Designing a nanobody against a HigA family antidote protein

A histidine on one of the target's helices stood out at this site, among isoleucines, a tyrosine and several acidic residues. The target was a bacterial addiction module antidote protein of the HigA family, and the binder was a 118-residue nanobody. Nothing was measured in an experiment: all structures and binding outcomes were computational predictions.

Target sequence: MVEQLHPIHPGEILLEEFLKPLKISQYRLAKDITVPARRINEIVHGTRAVTPDTALRLSKYFGLSERYWLNIQTHYDLDVEKARLKDRLDQEVRVYLFPNSGQQPQMVREAKADFVDKTRVGTFAEPTKNES

Starting nanobody: QVQLQESGGGLVQAGGSLRLSCAASAANFRFYSMGWYRQAPGKERAAAAAASFGGSTTAADSVKGRFTISRDNAKNTVYLQMNSLKPEDTAVYYCAARLVGMEDYDYWGQGTQVTVSS

Here is the predicted structure of the unmutated complex.
Amino acid sequence: MVEQLHPIHPGEILLEEFLKPLKISQYRLAKDITVPARRINEIVHGTRAVTPDTALRLSKYFGLSERYWLNIQTHYDLDVEKARLKDRLDQEVRVYLFPNSGQQPQMVREAKADFVDKTRVGTFAEPTKNES
Amino acid sequence: QVQLQESGGGLVQAGGSLRLSCAASAANFRFYSMGWYRQAPGKERAAAAAASFGGSTTAADSVKGRFTISRDNAKNTVYLQMNSLKPEDTAVYYCAARLVGMEDYDYWGQGTQVTVSS
């Protein structure tokens, strides 16, 4: 079993880190980004996913990277799916074994290197807001 | 905003153990991935271990099996248990925090010195 605590839905972040501290109502947010109020309510309650359209509107509204909300949604979706899959991923999926590790396709090597660099080499960002 | 305070550093003999703590001032600590980073004299800062907001942990290959990161969301604290210390582990150790969704760690502490004597 993957050791996952409680998956964090984007709506929880929206409510607790944005709306509450900024004293913005769900109604005000929905009006300001031109979406139905029910969409915001369902997202905040964790019953609706953040789609790319909603993610772009939220990111623009709060002045964030356009990927911010999709990153959170992706983490949530993976956490939920890993919990649902349990041990099945290891049991049902074979790992591709390259005939010679030194002859892996360039794109595969670059994709693996980028992932490792991002997850292992911590670059401390100065206390500044990241913008895309 | 998040403020981070490290503690538990010091001088220890090779083969010994040390436990670092990092207290975080955050309203929703569980939303943050936490990391321990270190910088040895004359070297670039590098990740040592991380505990994601979801509870997954990772460690650098150089410390895997010797360092264990853990977090206590009730106490807003992350720990680094360092065992079998070697002189090459000598560095300033920094606690860092990243809100879920961010690409980089944006909050970090002042650092605590760990010195491992031979």
């Amino acid at each position: 079993m993957v050791e996952q605590l409680h998956p964090i839905h984007p709506g929880e972040i929206l409510l607790e880190e944005f709306l509450k501290p900024l004293k913005i109502s769900q109604y005000r947010l929905a009006k300001d980004i031109t979406v139905p109020a029910r969409r915001i309510n369902e997202i905040v309650h964790g019953t609706r996913a953040v789609t790319p359209d909603t993610a772009l509107r939220l990111s623009k509204y709060f002045g964030l990277s356009e990927r911010y909300w999709l990153n959170i949604q992706t983490h949530y979706d993976l956490d939920v799916e890993k919990a649902r899959l349990k041990d099945r991923l290891d049991q049902e999926v074979r790992v591709y074994l390259f005939p010679n590790s030194g002859q892996q396709p360039q794109m595969v090597r670059e994709a693996k290197a980028d992932f490792v660099d991002k997850t292992r080499v911590g670059t401390f960002a100065e206390p500044t807001k990241n913008e895309s | 905003q998040v403020q981070l305070q490290e503690s538990g550093g010091g001088l220890v003999q090779a083969g010994g153990s040390l436990r670092l703590s990092c207290a975080a001032s955050a309203a929703n600590f569980r939303f943050y991935s936490m990391g321990w980073y270190r910088q040895a004299p004359g070297k670039e800062r590098a990740a040592a271990a991380a505990a994601s907001f979801g509870g997954s942990t990772t460690a650098a290959d150089s410390v895997k099996g010797r360092f264990t990161i853990s977090r206590d969301n009730a106490k807003n604290t992350v720990y680094l248990q360092m065992n079998s210390l070697k002189p090459e582990d000598t560095a300033v150790y920094y606690c860092a925090a990243r809100l879920v969704g961010m690409e980089d760690y944006d909050y970090w502490g002042q650092g605590t010195q760990v010195t491992v004597s031979s």

Residues were numbered sequentially along each chain, without an antibody numbering scheme. In the starting model, binder F31 in CDR1 lay against target I8, E12, I13, E16 and E17. Nearby, binder N28 hydrogen-bonded to target E17, and binder R30 formed a salt bridge with target E12. F53 in CDR2 rested on target I8 and the histidine, H75. In CDR3, L99, V100 and M102 met target E17, I13 and Y68, respectively. The framework reached target R120 through D61 and target F124 through W108.

Each round mutated the best binder so far, called the working design, and was compared with it.

In round 1, the F53E/G101W variant was predicted to engage the target less strongly than the starting design did. Binder F53 had covered target I8 and H75, while G101 in CDR3 had grazed target Y68, N71 and I72. The variant had no reliable pose. A charge beside an isoleucine or a bulky ring in place of glycine could each have been costly, but their effects were not separated.

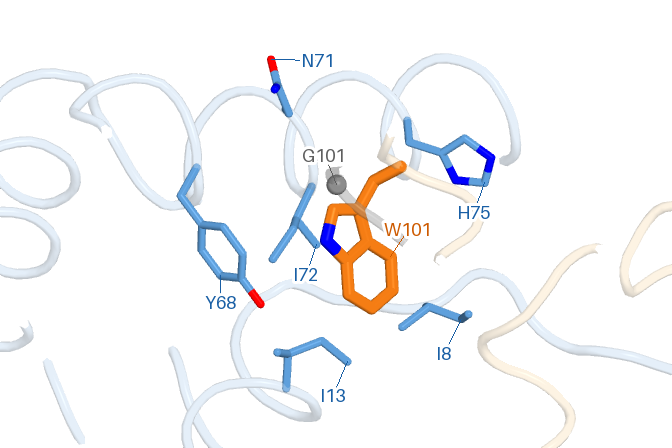
G101W is shown with target I8, I13, Y68, N71, I72 and H75, with the old side chain gray, the new one orange and target residues blue, as in all close-ups. Each close-up shows one of several predicted models, with close polar atoms joined by dashes; the text counts only contacts that most of the models share.

In round 2, introducing G55R into CDR2 impaired predicted binding. The glycine had only brushed target L5, and the arginine variant could not be placed with confidence. The loop may have needed glycine's small size or flexibility. The starting design was retained.

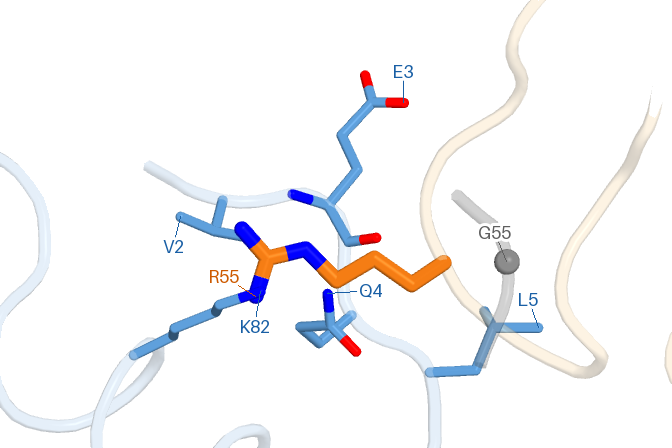
G55R is shown near target E3, Q4 and L5, with the variant laid onto the earlier design's pose.

In round 3, the S52D variant was predicted to bind better than the starting design. The CDR2 serine had made no lasting contact with the target. In a shifted pose, the aspartate lay against target R120 and formed a salt bridge with it, a plausible source of the gain. S52D entered the working design.

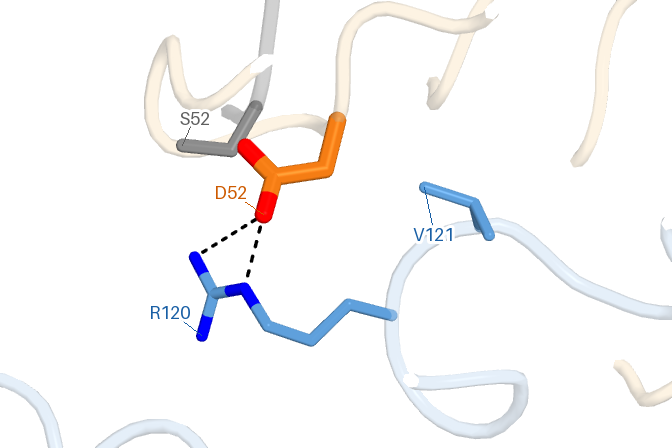
S52D is shown with target R120 and V121.

In round 4, D52S/G101P greatly decreased the binder's computed affinity and left no dependable pose. The reversion removed the aspartate that had paired with target R120. The proline stiffened CDR3 where glycine had passed close to target Y68, N71 and I72. Because the drop was larger than the gain from S52D, the proline probably added a penalty of its own. Neither mutation was kept.

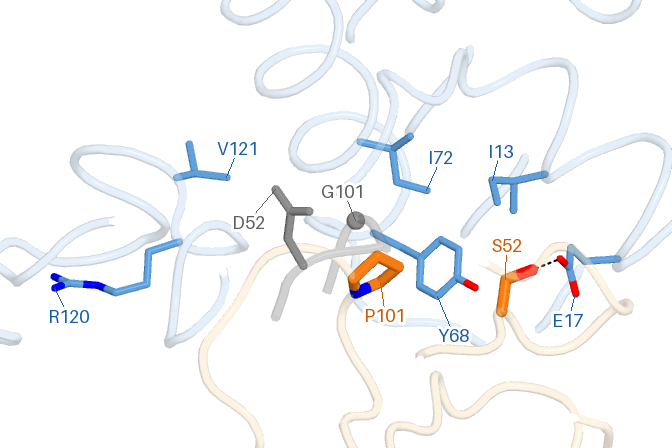
G101P and D52S are shown with target I13, E17, Y68, I72, R120 and V121.

In round 5, the S33T/F53T variant engaged the target far more strongly in the model than the working design did. Binder S33 in CDR1 had hydrogen-bonded to the backbone of target R120, whereas T33 had no stable contact. Binder F53 had touched target I8, H75 and R120, and T53 kept only I8. The pose shifted, and binder L99 gained contact with target I13. A smaller residue at 53 may have let the loops settle better, although the contacts alone did not explain so large a gain or assign it to either threonine. Both were carried forward.

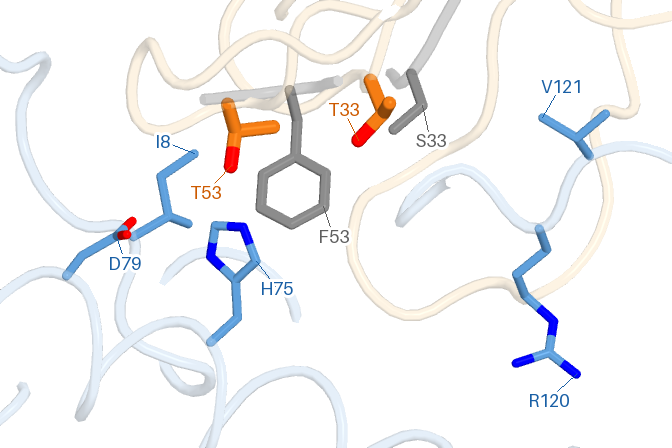
F53T and S33T are shown with target I8, H75, D79, R120 and V121.

In round 6, introducing Y32F/D52N severely impaired predicted binding, and no trustworthy pose emerged. Binder Y32 in CDR1 had made only glancing contact with target E17. Binder D52 had by then changed partners and was hydrogen-bonded to target H75. Both mutations preserved shape, but one removed a hydroxyl and the other a negative charge. Asparagine might have been a poorer partner for the histidine, though the tyrosine could also have mattered. The working design stayed as it was.

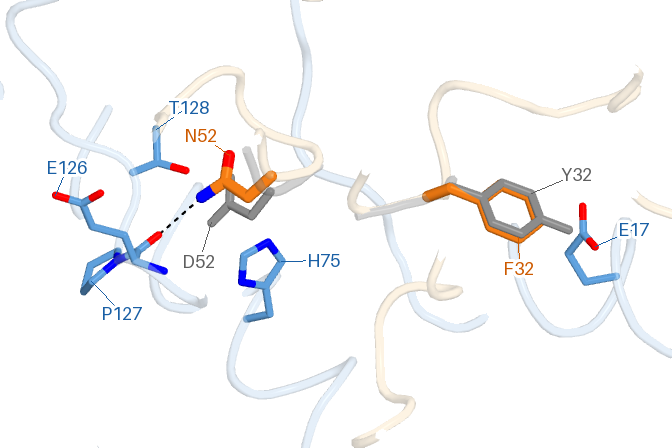
D52N and Y32F are shown with target E17, H75, E126, P127 and T128.

In round 7, the G54N/V100L variant bound better than the working design, according to the prediction. Binder G54 had made a backbone-to-backbone hydrogen bond with target L5. With the pose shifted, N54 instead lay against target H75 and D79 and hydrogen-bonded to D79. Binder L100 kept the valine's contacts with target I13 and H75 and its backbone hydrogen bond to Y68, and it also reached I8 and I72. Binder L99 lost its contact with target I13. The longer leucine appeared to fill the hydrophobic patch more fully, while the amide suited its polar rim. Both mutations were adopted, with their separate contributions unknown.

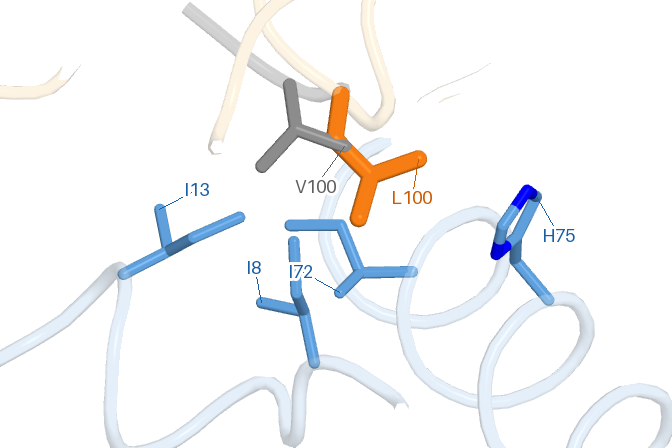
V100L is shown with target I8, I13, I72 and H75.

In round 8, L99M/M102I in CDR3 decreased predicted affinity. The new side chains kept the old partners, target E17 for position 99 and target Y68 for position 102. However, the pose moved, binder L100 lost its backbone hydrogen bond to target Y68, and binder D52 came close to the like-charged target D79. These costs seemed to outweigh a new hydrogen bond from binder E103 to target N71. The pair was dropped.

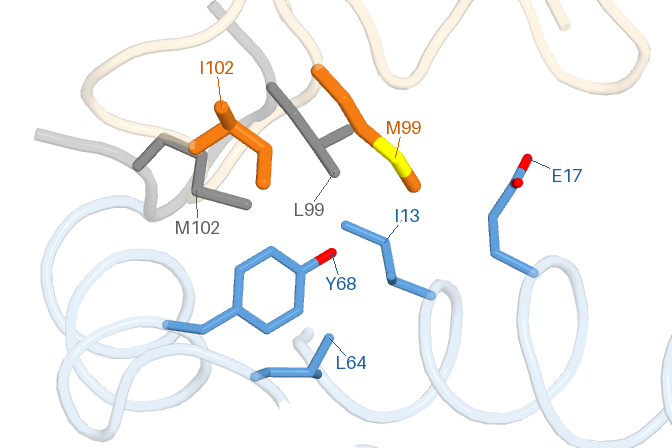
L99M and M102I are shown with target I13, E17, L64 and Y68.

In round 9, the D104K variant was computed to engage the target about as strongly as the working design did. The CDR3 aspartate had just reached target K118, and the lysine lay along target T119 and R120 in an adjusted pose. Any benefit from that contact may have been offset by placing a positive charge near basic residues. D104 was retained.

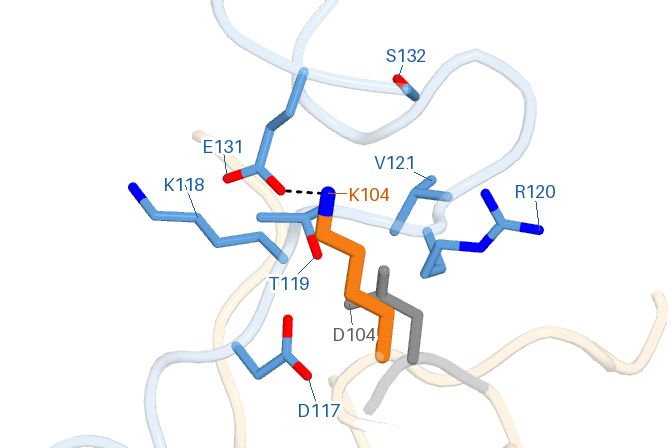
D104K is shown with target D117, K118, T119, R120 and V121.

In round 10, introducing G101P/D106L into CDR3 sharply impaired modelled binding. The backbone of binder G101 had hydrogen-bonded to target N71, and binder D106 had skimmed target P127. Neither replacement held a contact. As the pose shifted, binder T53, L99 and L100 lost their packing on target I8, E17 and I13, respectively. Proline restricts the backbone and lacks an amide hydrogen, making it a likely cause, as in round 4, although it was never tried alone. The variant was discarded.

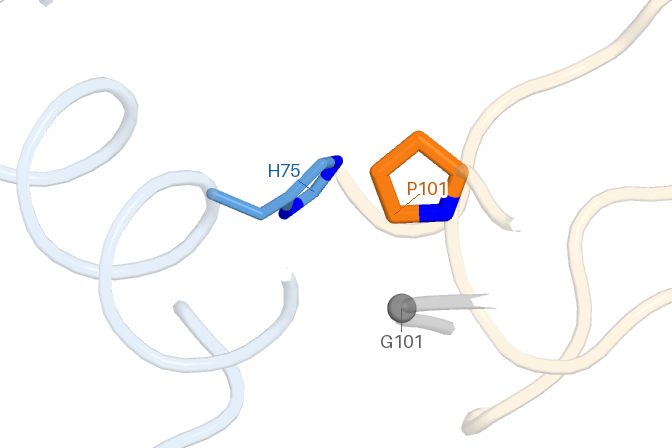
G101P is shown with target H75, with the old binder laid onto the new pose.

In round 11, the F31W/M102F variant was predicted to bind far worse than the working design. Binder W31 touched the same target residues as F31, and binder F102 still rested on target Y68. The pose moved, and binder E103 gained a hydrogen bond to target N71. These contacts did not account for the loss, though the bulkier side chains may have fitted less well. Neither was kept.

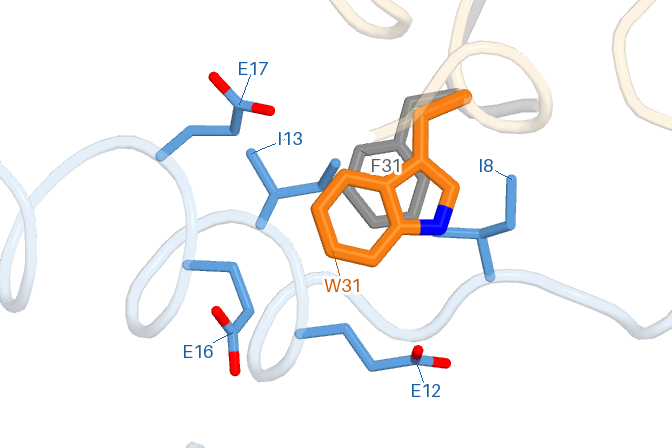
F31W is shown with target I8, E12, I13, E16 and E17.

In round 12, T53I/A59L in CDR2 greatly decreased expected affinity. Binder I53 kept target I8 and added H75, while L59 brushed target F115, where alanine had made no steady contact. The binder shifted, and its L100 lost target I13. Extra bulk at the edge may have unseated the central packing, consistent with the earlier gain when F53 was replaced, though position 53 never changed alone. The working design was unchanged.

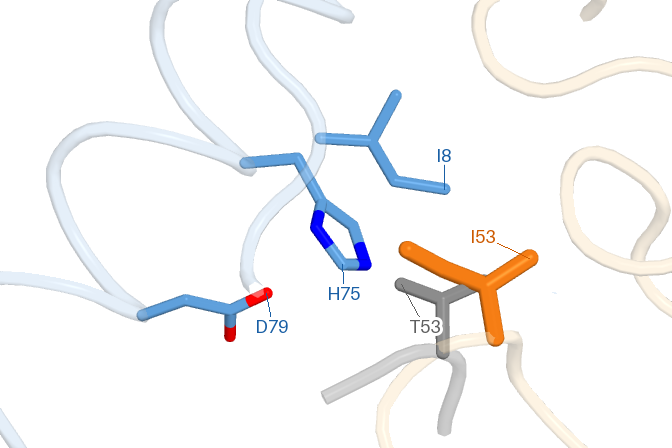
T53I is shown with target I8, H75 and D79.

In round 13, the F31S variant engaged the target less strongly than the working design did in the prediction. Serine only grazed target I8, E12 and I13, giving up most of the surface the ring had covered. In the shifted pose, binder N28 traded its hydrogen bond to target E17 for one to E12 and packed against E16. Binder R30 bonded to the backbone of target H6, but binder L100 lost target I13. The new polar contacts apparently could not replace the hydrophobic packing, and F31 stayed.

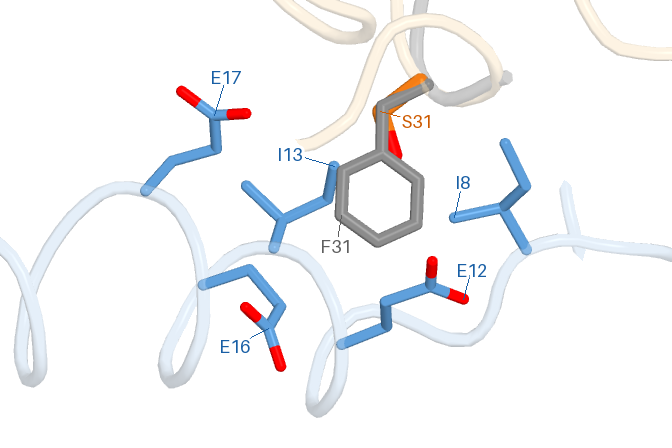
F31S is shown with target I8, E12, I13, E16 and E17.

In round 14, introducing Y32I/E103R heavily impaired computed binding. Binder Y32 had lightly touched target E17, and binder E103 in CDR3 had lain at the edge of target R67, N71 and K118. Neither new residue kept a contact. The pose changed slightly in its partners, with framework Y37 meeting target F124 and binder L99 leaving target E17. Arginine may have been repelled by the basic neighbors, or the tyrosine, also replaced in round 6, may have supported the loops. Both mutations were set aside.

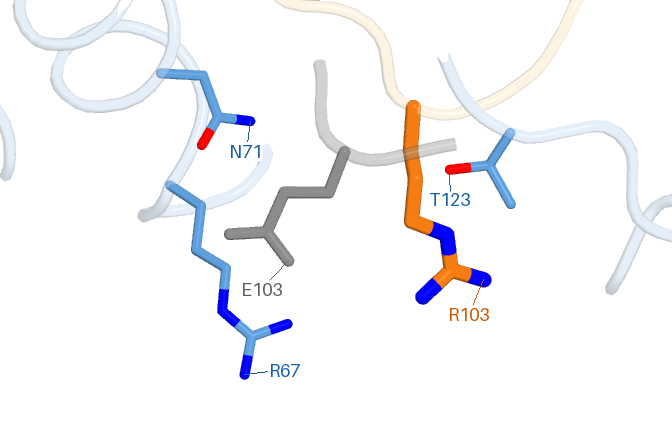
E103R is shown with target R67, N71 and T123.

In round 15, the N28L/L99V variant was predicted to bind far worse than the working design. Binder L28 lost the asparagine side chain that could pair with target E17, though it made a backbone hydrogen bond there. It spread over target E12, I13, E16 and E17, much of the surface F31 had covered. Binder V99 met target I72 instead of E17. The nanobody had taken a different pose, so these contacts probably reflected a less favorable arrangement overall. The variant was not kept.

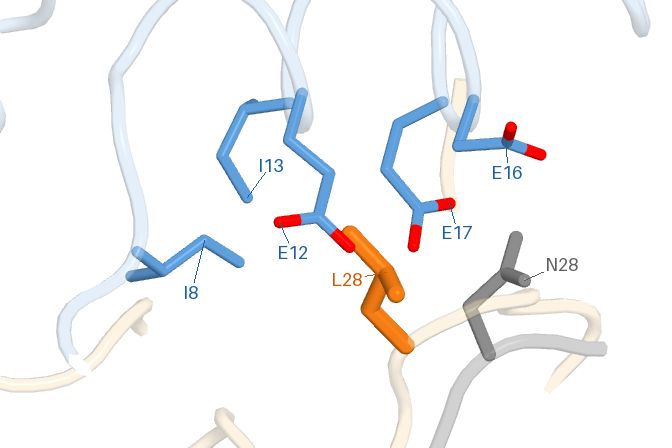
N28L is shown with target I8, E12, I13, E16 and E17.

The best design overall came from round 7 and carried S33T/S52D/F53T/G54N/V100L. It was predicted to bind far better than the starting nanobody, with a confidently modelled interface.

Final nanobody: QVQLQESGGGLVQAGGSLRLSCAASAANFRFYTMGWYRQAPGKERAAAAAADTNGSTTAADSVKGRFTISRDNAKNTVYLQMNSLKPEDTAVYYCAARLLGMEDYDYWGQGTQVTVSS

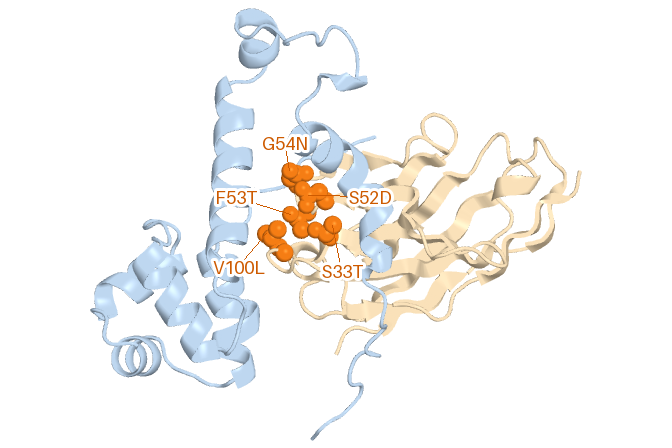
The whole final complex is shown with the target pale blue, the binder pale orange and the side chains that differ from the start as orange spheres.

The predictions favored a hydrophobic core with well-matched polar groups around it. Binder F31 and L100 carried the core, sharing target I8 and I13, with the leucine also reaching I72 and H75. Position 31 did best with phenylalanine. Binder L99 and M102 flanked the core on target E17 and Y68, and G101 let the CDR3 backbone bond to target N71. Framework R45 and A47, with A50 in CDR2, added packing on target F124, V116 and F115, respectively.

At the rim, the favored design had a small threonine at 53 against target I8, an aspartate at 52 bonded to target H75, and an asparagine at 54 bonded to target D79. Binder N28 and R30 supplied an amide and a positive charge for target E17 and E12.

The predictions argued against shrinking F31 to serine or putting arginine at 55. With less certainty, since the mutations came in pairs, they also disfavored proline or tryptophan at 101, larger rings at 31 and 102, added bulk at 53 and 59, arginine at 103, and replacing N28, Y32, D52 or L99. New contacts at the edge did not pay off in variants where L100 lost its hold on target I13.